User: What surface does this antibody Fv cover on Cas2, the CRISPR-associated endoribonuclease from Cyanophyceae?

Target: MLLYVVAYDIPCNKRRKKVSDLLEGYGQRVQYSVFECQLTTDQYNELRKRLKKQVKLAEDLPTRWGN

Starting design: VH: QVQLPESGPRLVKPSETLSLTCSVSGESTSISNHLWTWIRQHPGKGLEWIGNIDDSEDIYYSPSLKTRLTISIDTSKNQFYLRLNSATAADTAVYYCARLNFVLGIIIAPDGGIDVWGQGTTVTVSS VL: DIVMTQSPLSLPVTPGEPASISCRSSQSVQSSDGVSFLDWYLQKPGQSPQLLIYLASRRASGVPDRFSGSGSGTYFTLKISRVEAEDVGVYYCMQSLQLPFTFGQGTKVEIK

The two are predicted to dock like this:
């Protein structure tokens, strides 16, 4: 198991809420948009896939990622 | 440990294309799940971010280089590539490939930021 | 583009003494939720840069606890509580809040 830091900047309130609710199942919130999660490799891969479903890069980070 | 050797020609003539390859090797870690990054360091100056690519071929370019720049990835070879067209003396730099722990606009890794850097390769643009 | 400005640009130090480097951004590198997307890197002589600090204050794995980061918004500080000879090199801050990612111009730390 390793400690993972999960930090996000998701402007959509609905998707941000879904991301934070998802992360509550994997670890502890340490800042408003930062979690610490103890994960096995399998849990990390599972979490990554679930987070990918919740995030729309072009919509969630349009200014940050320059499209 | 993940290693990121850069390879390609060290001397490029003005107006020609600068081309580099980054080979991802080490543990059985897939090229997936990360942003793969090109960064350069100009002589006597600091670091400049060039661009990123992920395993879904989402590509992000520095606006100042975008018109000349192509970044691509071959996941079957665990390689990603830099092409910079119409090279000038201002493109002379040490070029690094690197791993960025931003996944889909989310940091999810034991460490955030650019956690693995290649050793760097010097490219000189000169006649 | 967010311009990152470091001070000082050259920092001669005596081993065993503290050192401090500042980084200012031309606009906030803090998200609306208060997360500062600010990293610190060290490039030792003849080496590639290495990550020291991410998210303003979190030490990367293997980084000694004499290194600490602080700050928020537009002003950030890297501190070395007791400089060691192996800490020489060029220190860079970088923002990753928005593209293009931008670095400070570097601070050269050397033994006087």
């Amino acid at each position: 198991m390793l400690l993972y830091v999960v930090a996000y900047d998701i402007p959509c309130n609905k998707r941000r809420k879904k991301v934070s609710d998802l992360l509550e199942g994997y670890g502890q919130r340490v800042q408003y948009s930062v979690f610490e999660c103890q994960l096995t490799t399998d849990q990390y891969n599972e979490l990554r896939k679930r987070l990918k479903k919740q995030v729309k890069l072009a919509e969630d980070l349009p200014t940050r990622w320059g499209n | 440990q993940v290693q990121l050797p850069e390879s390609g020609p060290r001397l490029v003539k003005p107006s020609e294309t600068l081309s580099l390859t980054c080979s991802v090797s080490g543990e059985s870690t897939s090229i997936s799940n990360h942003l793969w990054t090109w960064i350069r360091q100009h002589p006597g100056k600091g670091l400049e971010w060039i661009g990123n690519i992920d395993d879904s071929e989402d590509i992000y370019y520095s606006p100042s280089l975008k018109t000349r720049l192509t970044i691509s990835i071959d996941t079957s070879k665990n390689q990603f590539y830099l092409r910079l067209n119409s090279a000038t003396a201002a493109d002379t730099a040490v070029y690094y490939c690197a791993r960025l722990n931003f996944v889909l606009g989310i940091i999810i890794a034991p460490d955030g930021g650019i956690d693995v850097w290649g050793q760097g390769t010097t490219v000189t643009v000169s006649s | 583009d967010i311009v990152m400005t470091q001070s000082p640009l050259s920092l001669p130090v005596t081993p065993g003494e503290p050192a401090s480097i500042s980084c200012r951004s031309s606009q906030s590198v803090q998200s609306s939720d208060g997360v500062s997307f600010l990293d610190w890197y060290l490039q030792k002589p003849g080496q590639s840069p290495q990550l020291l600090i991410y998210l303003a204050s979190r030490r990367a794995s293997g980084v000694p606890d004499r290194f600490s980061g602080s700050g928020s918004g537009t002003y950030f500080t890297l501190k070395i509580s007791r400089v060691e000879a192996e800490d020489v090199g060029v220190y860079y801050c970088m923002q990753s809040l928005q593209l293009p990612f931008t670095f400070g111009q570097g601070t050269k730390v050397e033994i006087k």

Advisor: The surface spans strands around Val5 and Ala7, a helical stretch from Tyr44 to Lys56, and a loop bearing Arg64 and Trp65. The starting design has no reliable pose on it. All structures and outcomes here are computational predictions, not measurements.

Binder residues are marked heavy or light and numbered sequentially along each chain, rather than by an antibody scheme. Unmarked residues are the target's. Each trial is compared with the template, the best design so far.

User: What does heavy Pro110Val + light Arg58Gln + light Phe101Trp do, in CDR-H3, L2 and L3?

Advisor: None of the old residues has contacts that can be trusted. Predicted binding is weaker, and the pose stays uncertain, so no single substitution can be blamed.

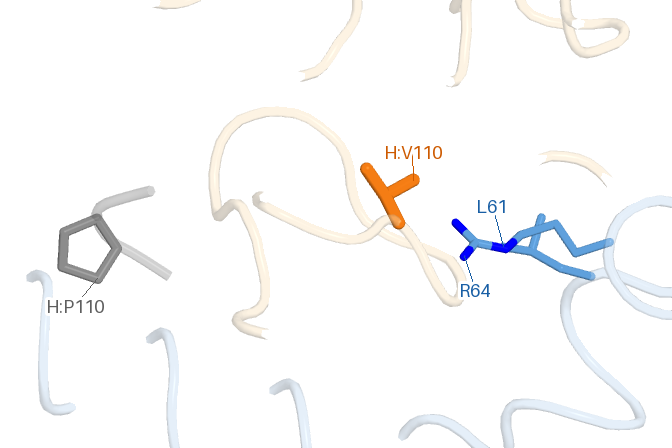
Heavy Pro110Val near Leu61 and Arg64, the old binder overlaid on the new pose, with the old side chain gray, the new orange and target residues blue. Dashes in these pictures mark polar contacts in a single prediction; the text follows the consensus of the predictions, so the two can differ.

User: And light Ser31Phe, in CDR-L1?

Advisor: The serine has no established partner. With the bulky ring, predicted binding weakens, and there is no dependable pose to explain why.

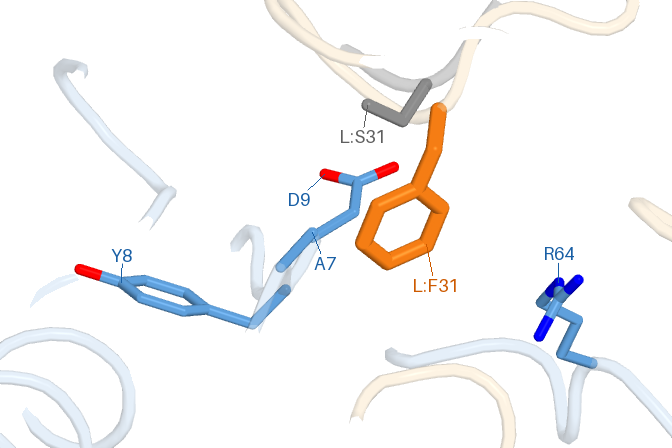
Light Ser31Phe near Tyr8, Asp9 and Arg64, with the old binder overlaid on the new pose.

User: How about light Leu99Asn, in CDR-L3?

Advisor: The leucine's contacts are unknown. Predicted binding hardly moves. The asparagine lies against Arg64 and forms backbone-to-backbone hydrogen bonds with it and Thr63, but is not carried forward.

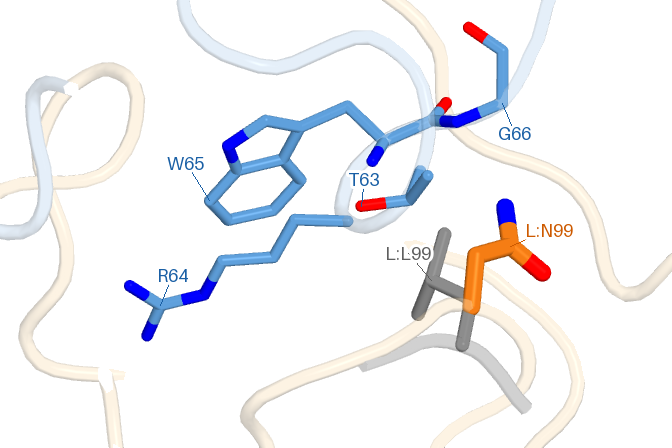
Light Leu99Asn beside Thr63, Arg64 and Trp65.

User: What about light Phe37Val, in CDR-L1?

Advisor: This ring has no defined partner in the template. Valine gives weaker predicted binding, for reasons the unsettled pose cannot reveal.

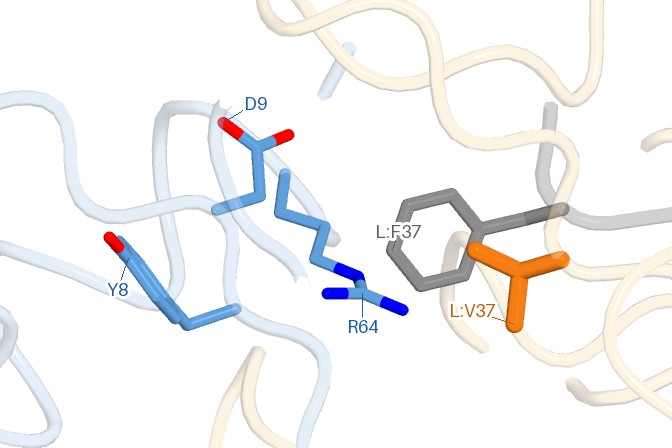
Light Phe37Val near Tyr8, Asp9 and Arg64.

User: And heavy Leu35Phe + heavy Phe102Glu + light Leu99Ile?

Advisor: These sit in CDR-H1, H3 and L3, all without known contacts. Predicted binding is about the same and the pose remains unresolved. Individual effects could be absent or could cancel.

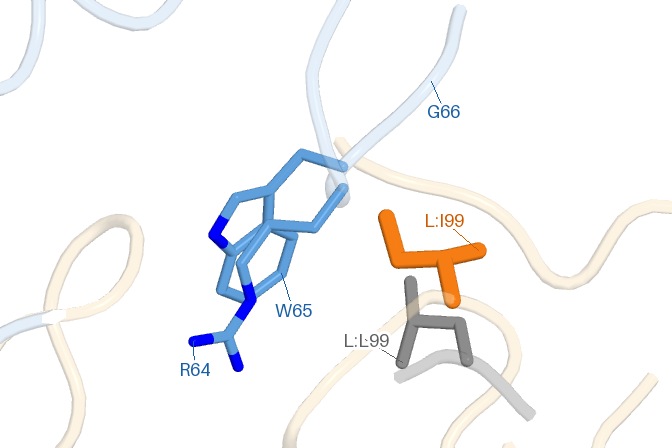
Light Leu99Ile near Arg64, Trp65 and Gly66.

User: What happens with light Val35Thr, in CDR-L1?

Advisor: The valine cannot be placed against the target with confidence. Swapping a methyl for a hydroxyl weakens predicted binding, with no reliable contacts to account for it. The starting design remains the template.

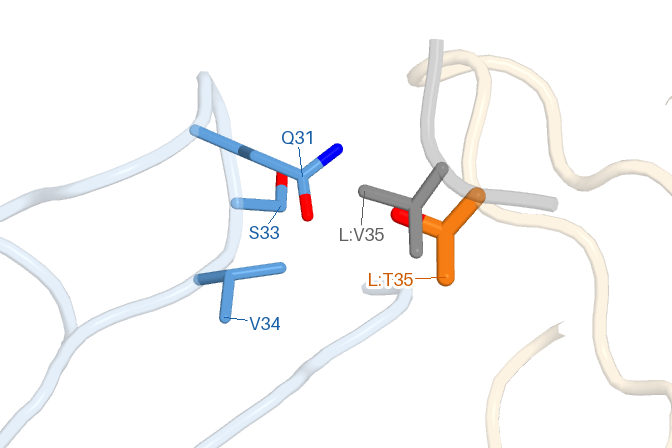
Light Val35Thr near Gln31, Ser33 and Val34.

User: What about heavy Phe102Asp, in CDR-H3?

Advisor: The phenylalanine has no assignable contacts. Predicted binding becomes much stronger, and this design is the new template. The aspartate forms a salt bridge with Arg64 and rests against Trp65, probably anchoring the loop. Glutamate brought no gain earlier, so either the shorter reach matters or its companion substitutions masked a benefit.

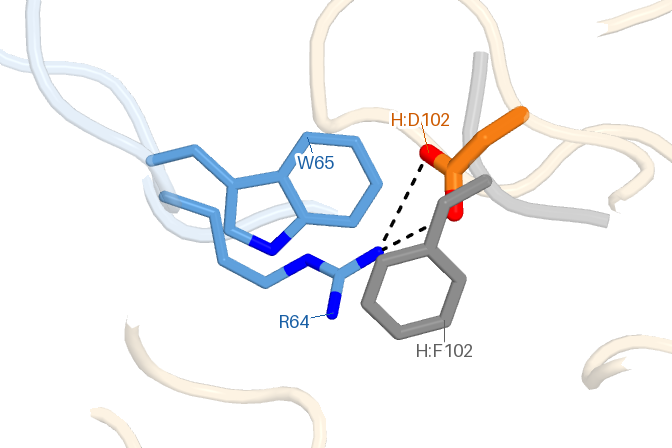
Heavy Phe102Asp with Arg64 and Trp65.

User: And heavy Asp102Met, at that same position?

Advisor: This replaces the partner of Arg64 and Trp65 with an uncharged chain. Predicted binding is far weaker. Methionine still meets Trp65, but the salt bridge goes, as do the contacts of heavy Asn33 and heavy Val103 with Arg48. Packing alone apparently cannot replace the short acid, which stays.

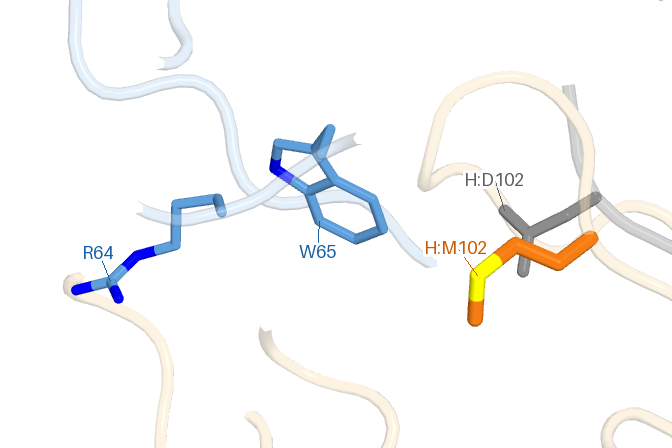
Heavy Asp102Met with Arg64 and Trp65.

User: How does heavy Ser56Asp fare, in CDR-H2?

Advisor: The serine hydrogen-bonds to Lys52. Predicted binding strengthens, and the substitution joins the template. Aspartate lies against Lys52 and makes salt bridges to both it and Lys56. These lysines are a helical turn apart, which likely lets one carboxylate serve both.

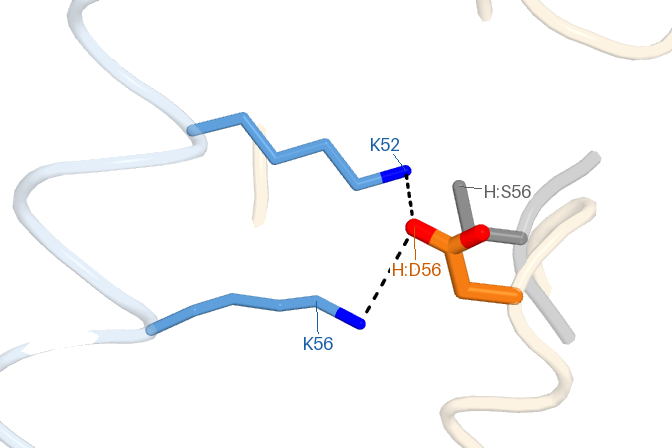
Heavy Ser56Asp with Lys52 and Lys56.

User: What about heavy Gly113Leu, in CDR-H3?

Advisor: The glycine makes no consistent target contact. Predicted binding is stronger with leucine, which is kept, although it only grazes Arg64. Elsewhere, heavy Asn33 gains packing against Asn45 and heavy His34 against Tyr44, while the salt bridges from heavy Asp55 to Lys52 and heavy Asp56 to Lys56 disappear. The benefit may come indirectly from loop shape; the contacts do not settle it.

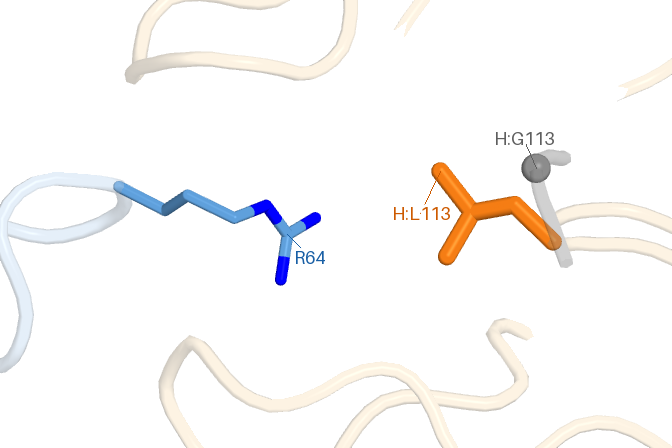
Heavy Gly113Leu near Arg64.

User: And heavy Ile107Leu, in the same loop?

Advisor: The isoleucine pairs its backbone with Ala7 and touches both Ala7 and Arg64. Predicted binding is essentially unchanged, so the template stands. Leucine loses Arg64 but preserves both Ala7 contacts, suggesting that side-chain branching matters little while the backbone pairing holds.

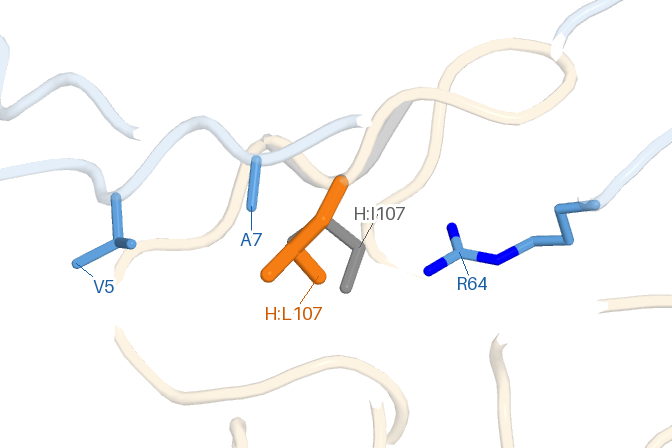
Heavy Ile107Leu with Val5, Ala7 and Arg64.

User: What of its neighbor, heavy Ile108Met?

Advisor: The isoleucine nestles among Val6, Tyr44 and Leu47. Predicted binding stays level, and methionine is not adopted. It keeps those partners and reaches Arg48, while heavy Ile106 loses Val19. This hydrophobic patch seems to accept either side chain.

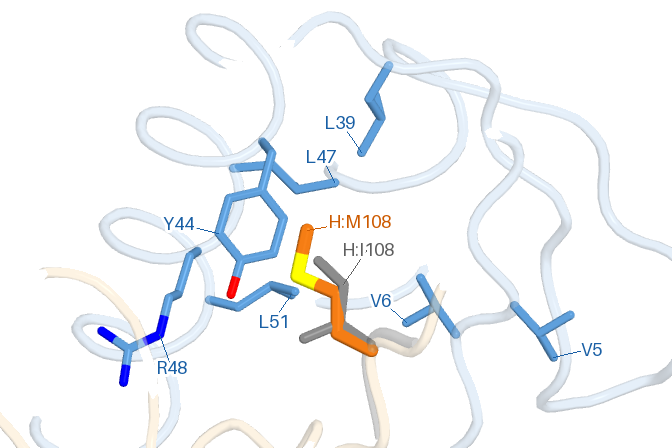
Heavy Ile108Met with Val6, Tyr44, Leu47 and Arg48.

User: How about heavy Asp55Glu, in CDR-H2?

Advisor: The aspartate just brushes Arg48. There is no real change in predicted binding, and the template is retained. The longer glutamate forms salt bridges with Arg48 and Lys52, but heavy Leu104 loses Trp65. That loss, or the cost of ordering a flexible side chain, may offset the new pairs.

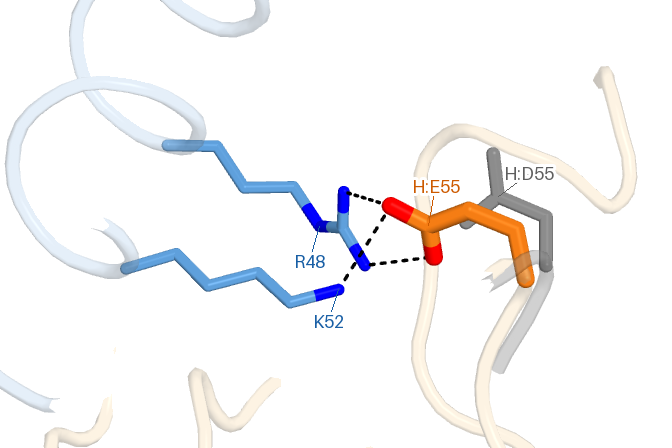
Heavy Asp55Glu with Arg48 and Lys52.

User: And light Leu55Ser, in CDR-L2?

Advisor: The leucine sits against Ala7. Predicted binding drops to a far weaker level. Serine makes no lasting contact and the pose shifts, separating heavy Asn33 and heavy His34 from Tyr44, and heavy Asp58 from Lys56. The leucine, which stays, probably helps seat the whole Fv.

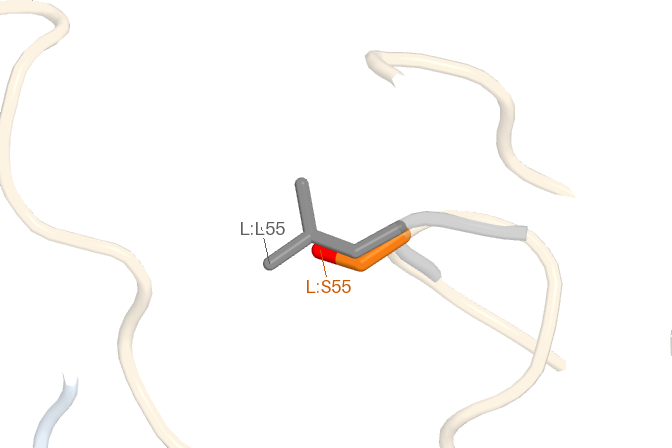
Light Leu55Ser, with the old binder overlaid on the new pose and no target residue near enough to draw.

User: What does light Phe37Val do in the current template?

Advisor: Here the ring contacts Ala7, Tyr8 and Arg64. Predicted binding is much weaker, so phenylalanine remains. Valine scarcely reaches Arg64, and heavy Asn33 and heavy His34 lose Tyr44. Salt bridges to Lys52 and Lys56 return without rescuing it. Valine seems too small to span this surface, consistent with its earlier result.

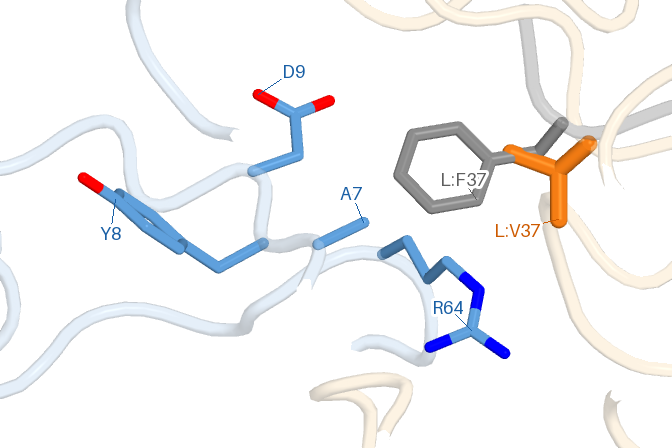
Light Phe37Val with Ala7, Tyr8, Asp9 and Arg64.

User: What about heavy Leu35Ser + heavy Leu104Gly + heavy Ile107Leu, across CDR-H1 and H3?

Advisor: Heavy Leu35 touches Trp65, heavy Leu104 touches Lys52, Lys56 and Trp65, and heavy Ile107 meets Ala7 and Arg64. The combination gives stronger predicted binding and becomes the template. The serine hydrogen-bonds to Arg48, the glycine makes only glancing contacts, and the new leucine keeps Ala7. Arg48 also gains a backbone hydrogen bond with heavy His34 and a salt bridge with heavy Asp55.

Smaller side chains may let polar groups close in on the helix. Heavy Ile107Leu was neutral alone, which points toward the other substitutions, but neither is isolated.

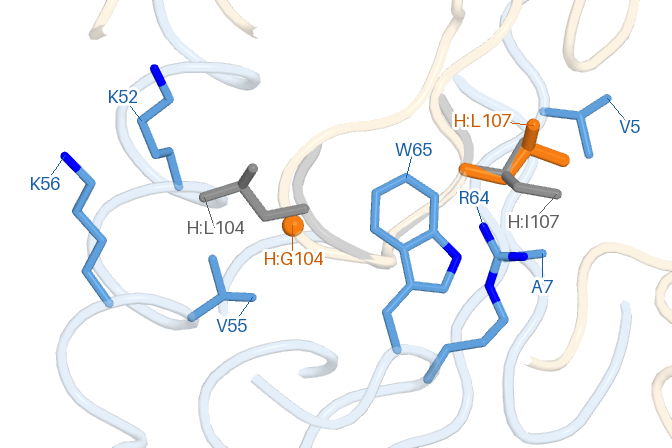
Heavy Ile107Leu and heavy Leu104Gly with Ala7, Lys52, Val55, Lys56, Arg64 and Trp65.

User: And heavy Ala109Phe, in CDR-H3?

Advisor: The alanine shares a backbone hydrogen bond with Val5. Phenylalanine makes predicted binding far weaker and is dropped. It keeps that bond and adds packing on Val5, but heavy Ile108 loses Leu47 and light Ser96 loses a hydrogen bond to Arg64. The ring plausibly crowds its neighbors out of position.

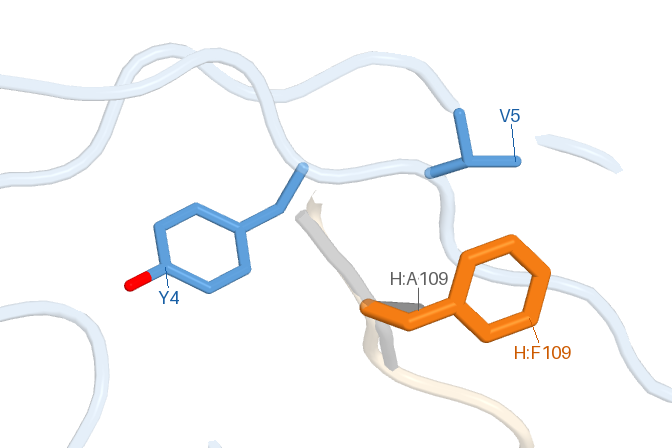
Heavy Ala109Phe with Tyr4 and Val5.

User: Which design is best overall?

Advisor: The one carrying heavy Leu35Ser + Ser56Asp + Phe102Asp + Leu104Gly + Ile107Leu + Gly113Leu, with the light chain unaltered. Its predicted binding is far stronger than the starting design's, and its interface is modelled with confidence.

Final design: VH: QVQLPESGPRLVKPSETLSLTCSVSGESTSISNHSWTWIRQHPGKGLEWIGNIDDDEDIYYSPSLKTRLTISIDTSKNQFYLRLNSATAADTAVYYCARLNDVGGILIAPDGLIDVWGQGTTVTVSS VL: DIVMTQSPLSLPVTPGEPASISCRSSQSVQSSDGVSFLDWYLQKPGQSPQLLIYLASRRASGVPDRFSGSGSGTYFTLKISRVEAEDVGVYYCMQSLQLPFTFGQGTKVEIK

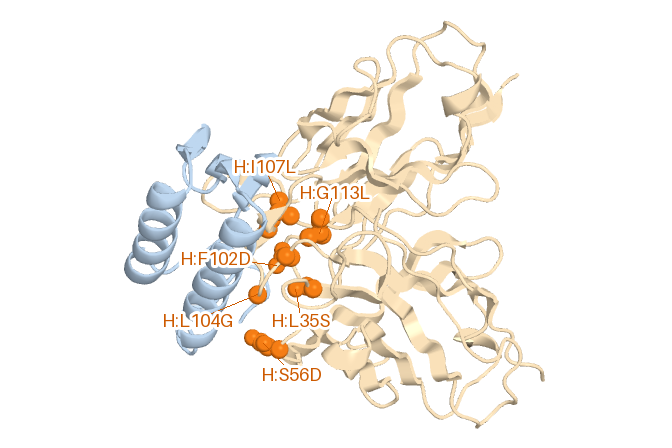
The whole final complex, with the target pale blue, the binder pale orange and side chains that differ from the start as orange spheres.

User: So what does this target want from a binder?

Advisor: The predictions favor a CDR-H3 that pairs like a strand with Val5 and Ala7, using isoleucine or leucine at heavy 107 and a small residue at heavy 109. Hydrophobic side chains flank that pairing: heavy Ile106 against Tyr8, Val19, Leu51 and Val55, and isoleucine or methionine at heavy 108 against Val6, Tyr44 and Leu47. Light Phe37 and light Leu55 supply nonpolar bulk over Ala7.

Around this core, they favor aspartate at heavy 102 facing Arg64 and Trp65, and acids in CDR-H2, notably heavy Asp56, facing Lys52 and Lys56. Leucine at heavy 113 helps for unclear reasons, while heavy Ser35 and heavy Gly104 are supported only as part of a combination.

They disfavor methionine or phenylalanine at heavy 102, a bulky ring at heavy 109, and shrinking light Phe37 or light Leu55. Extra salt bridges do not by themselves guarantee stronger predicted binding.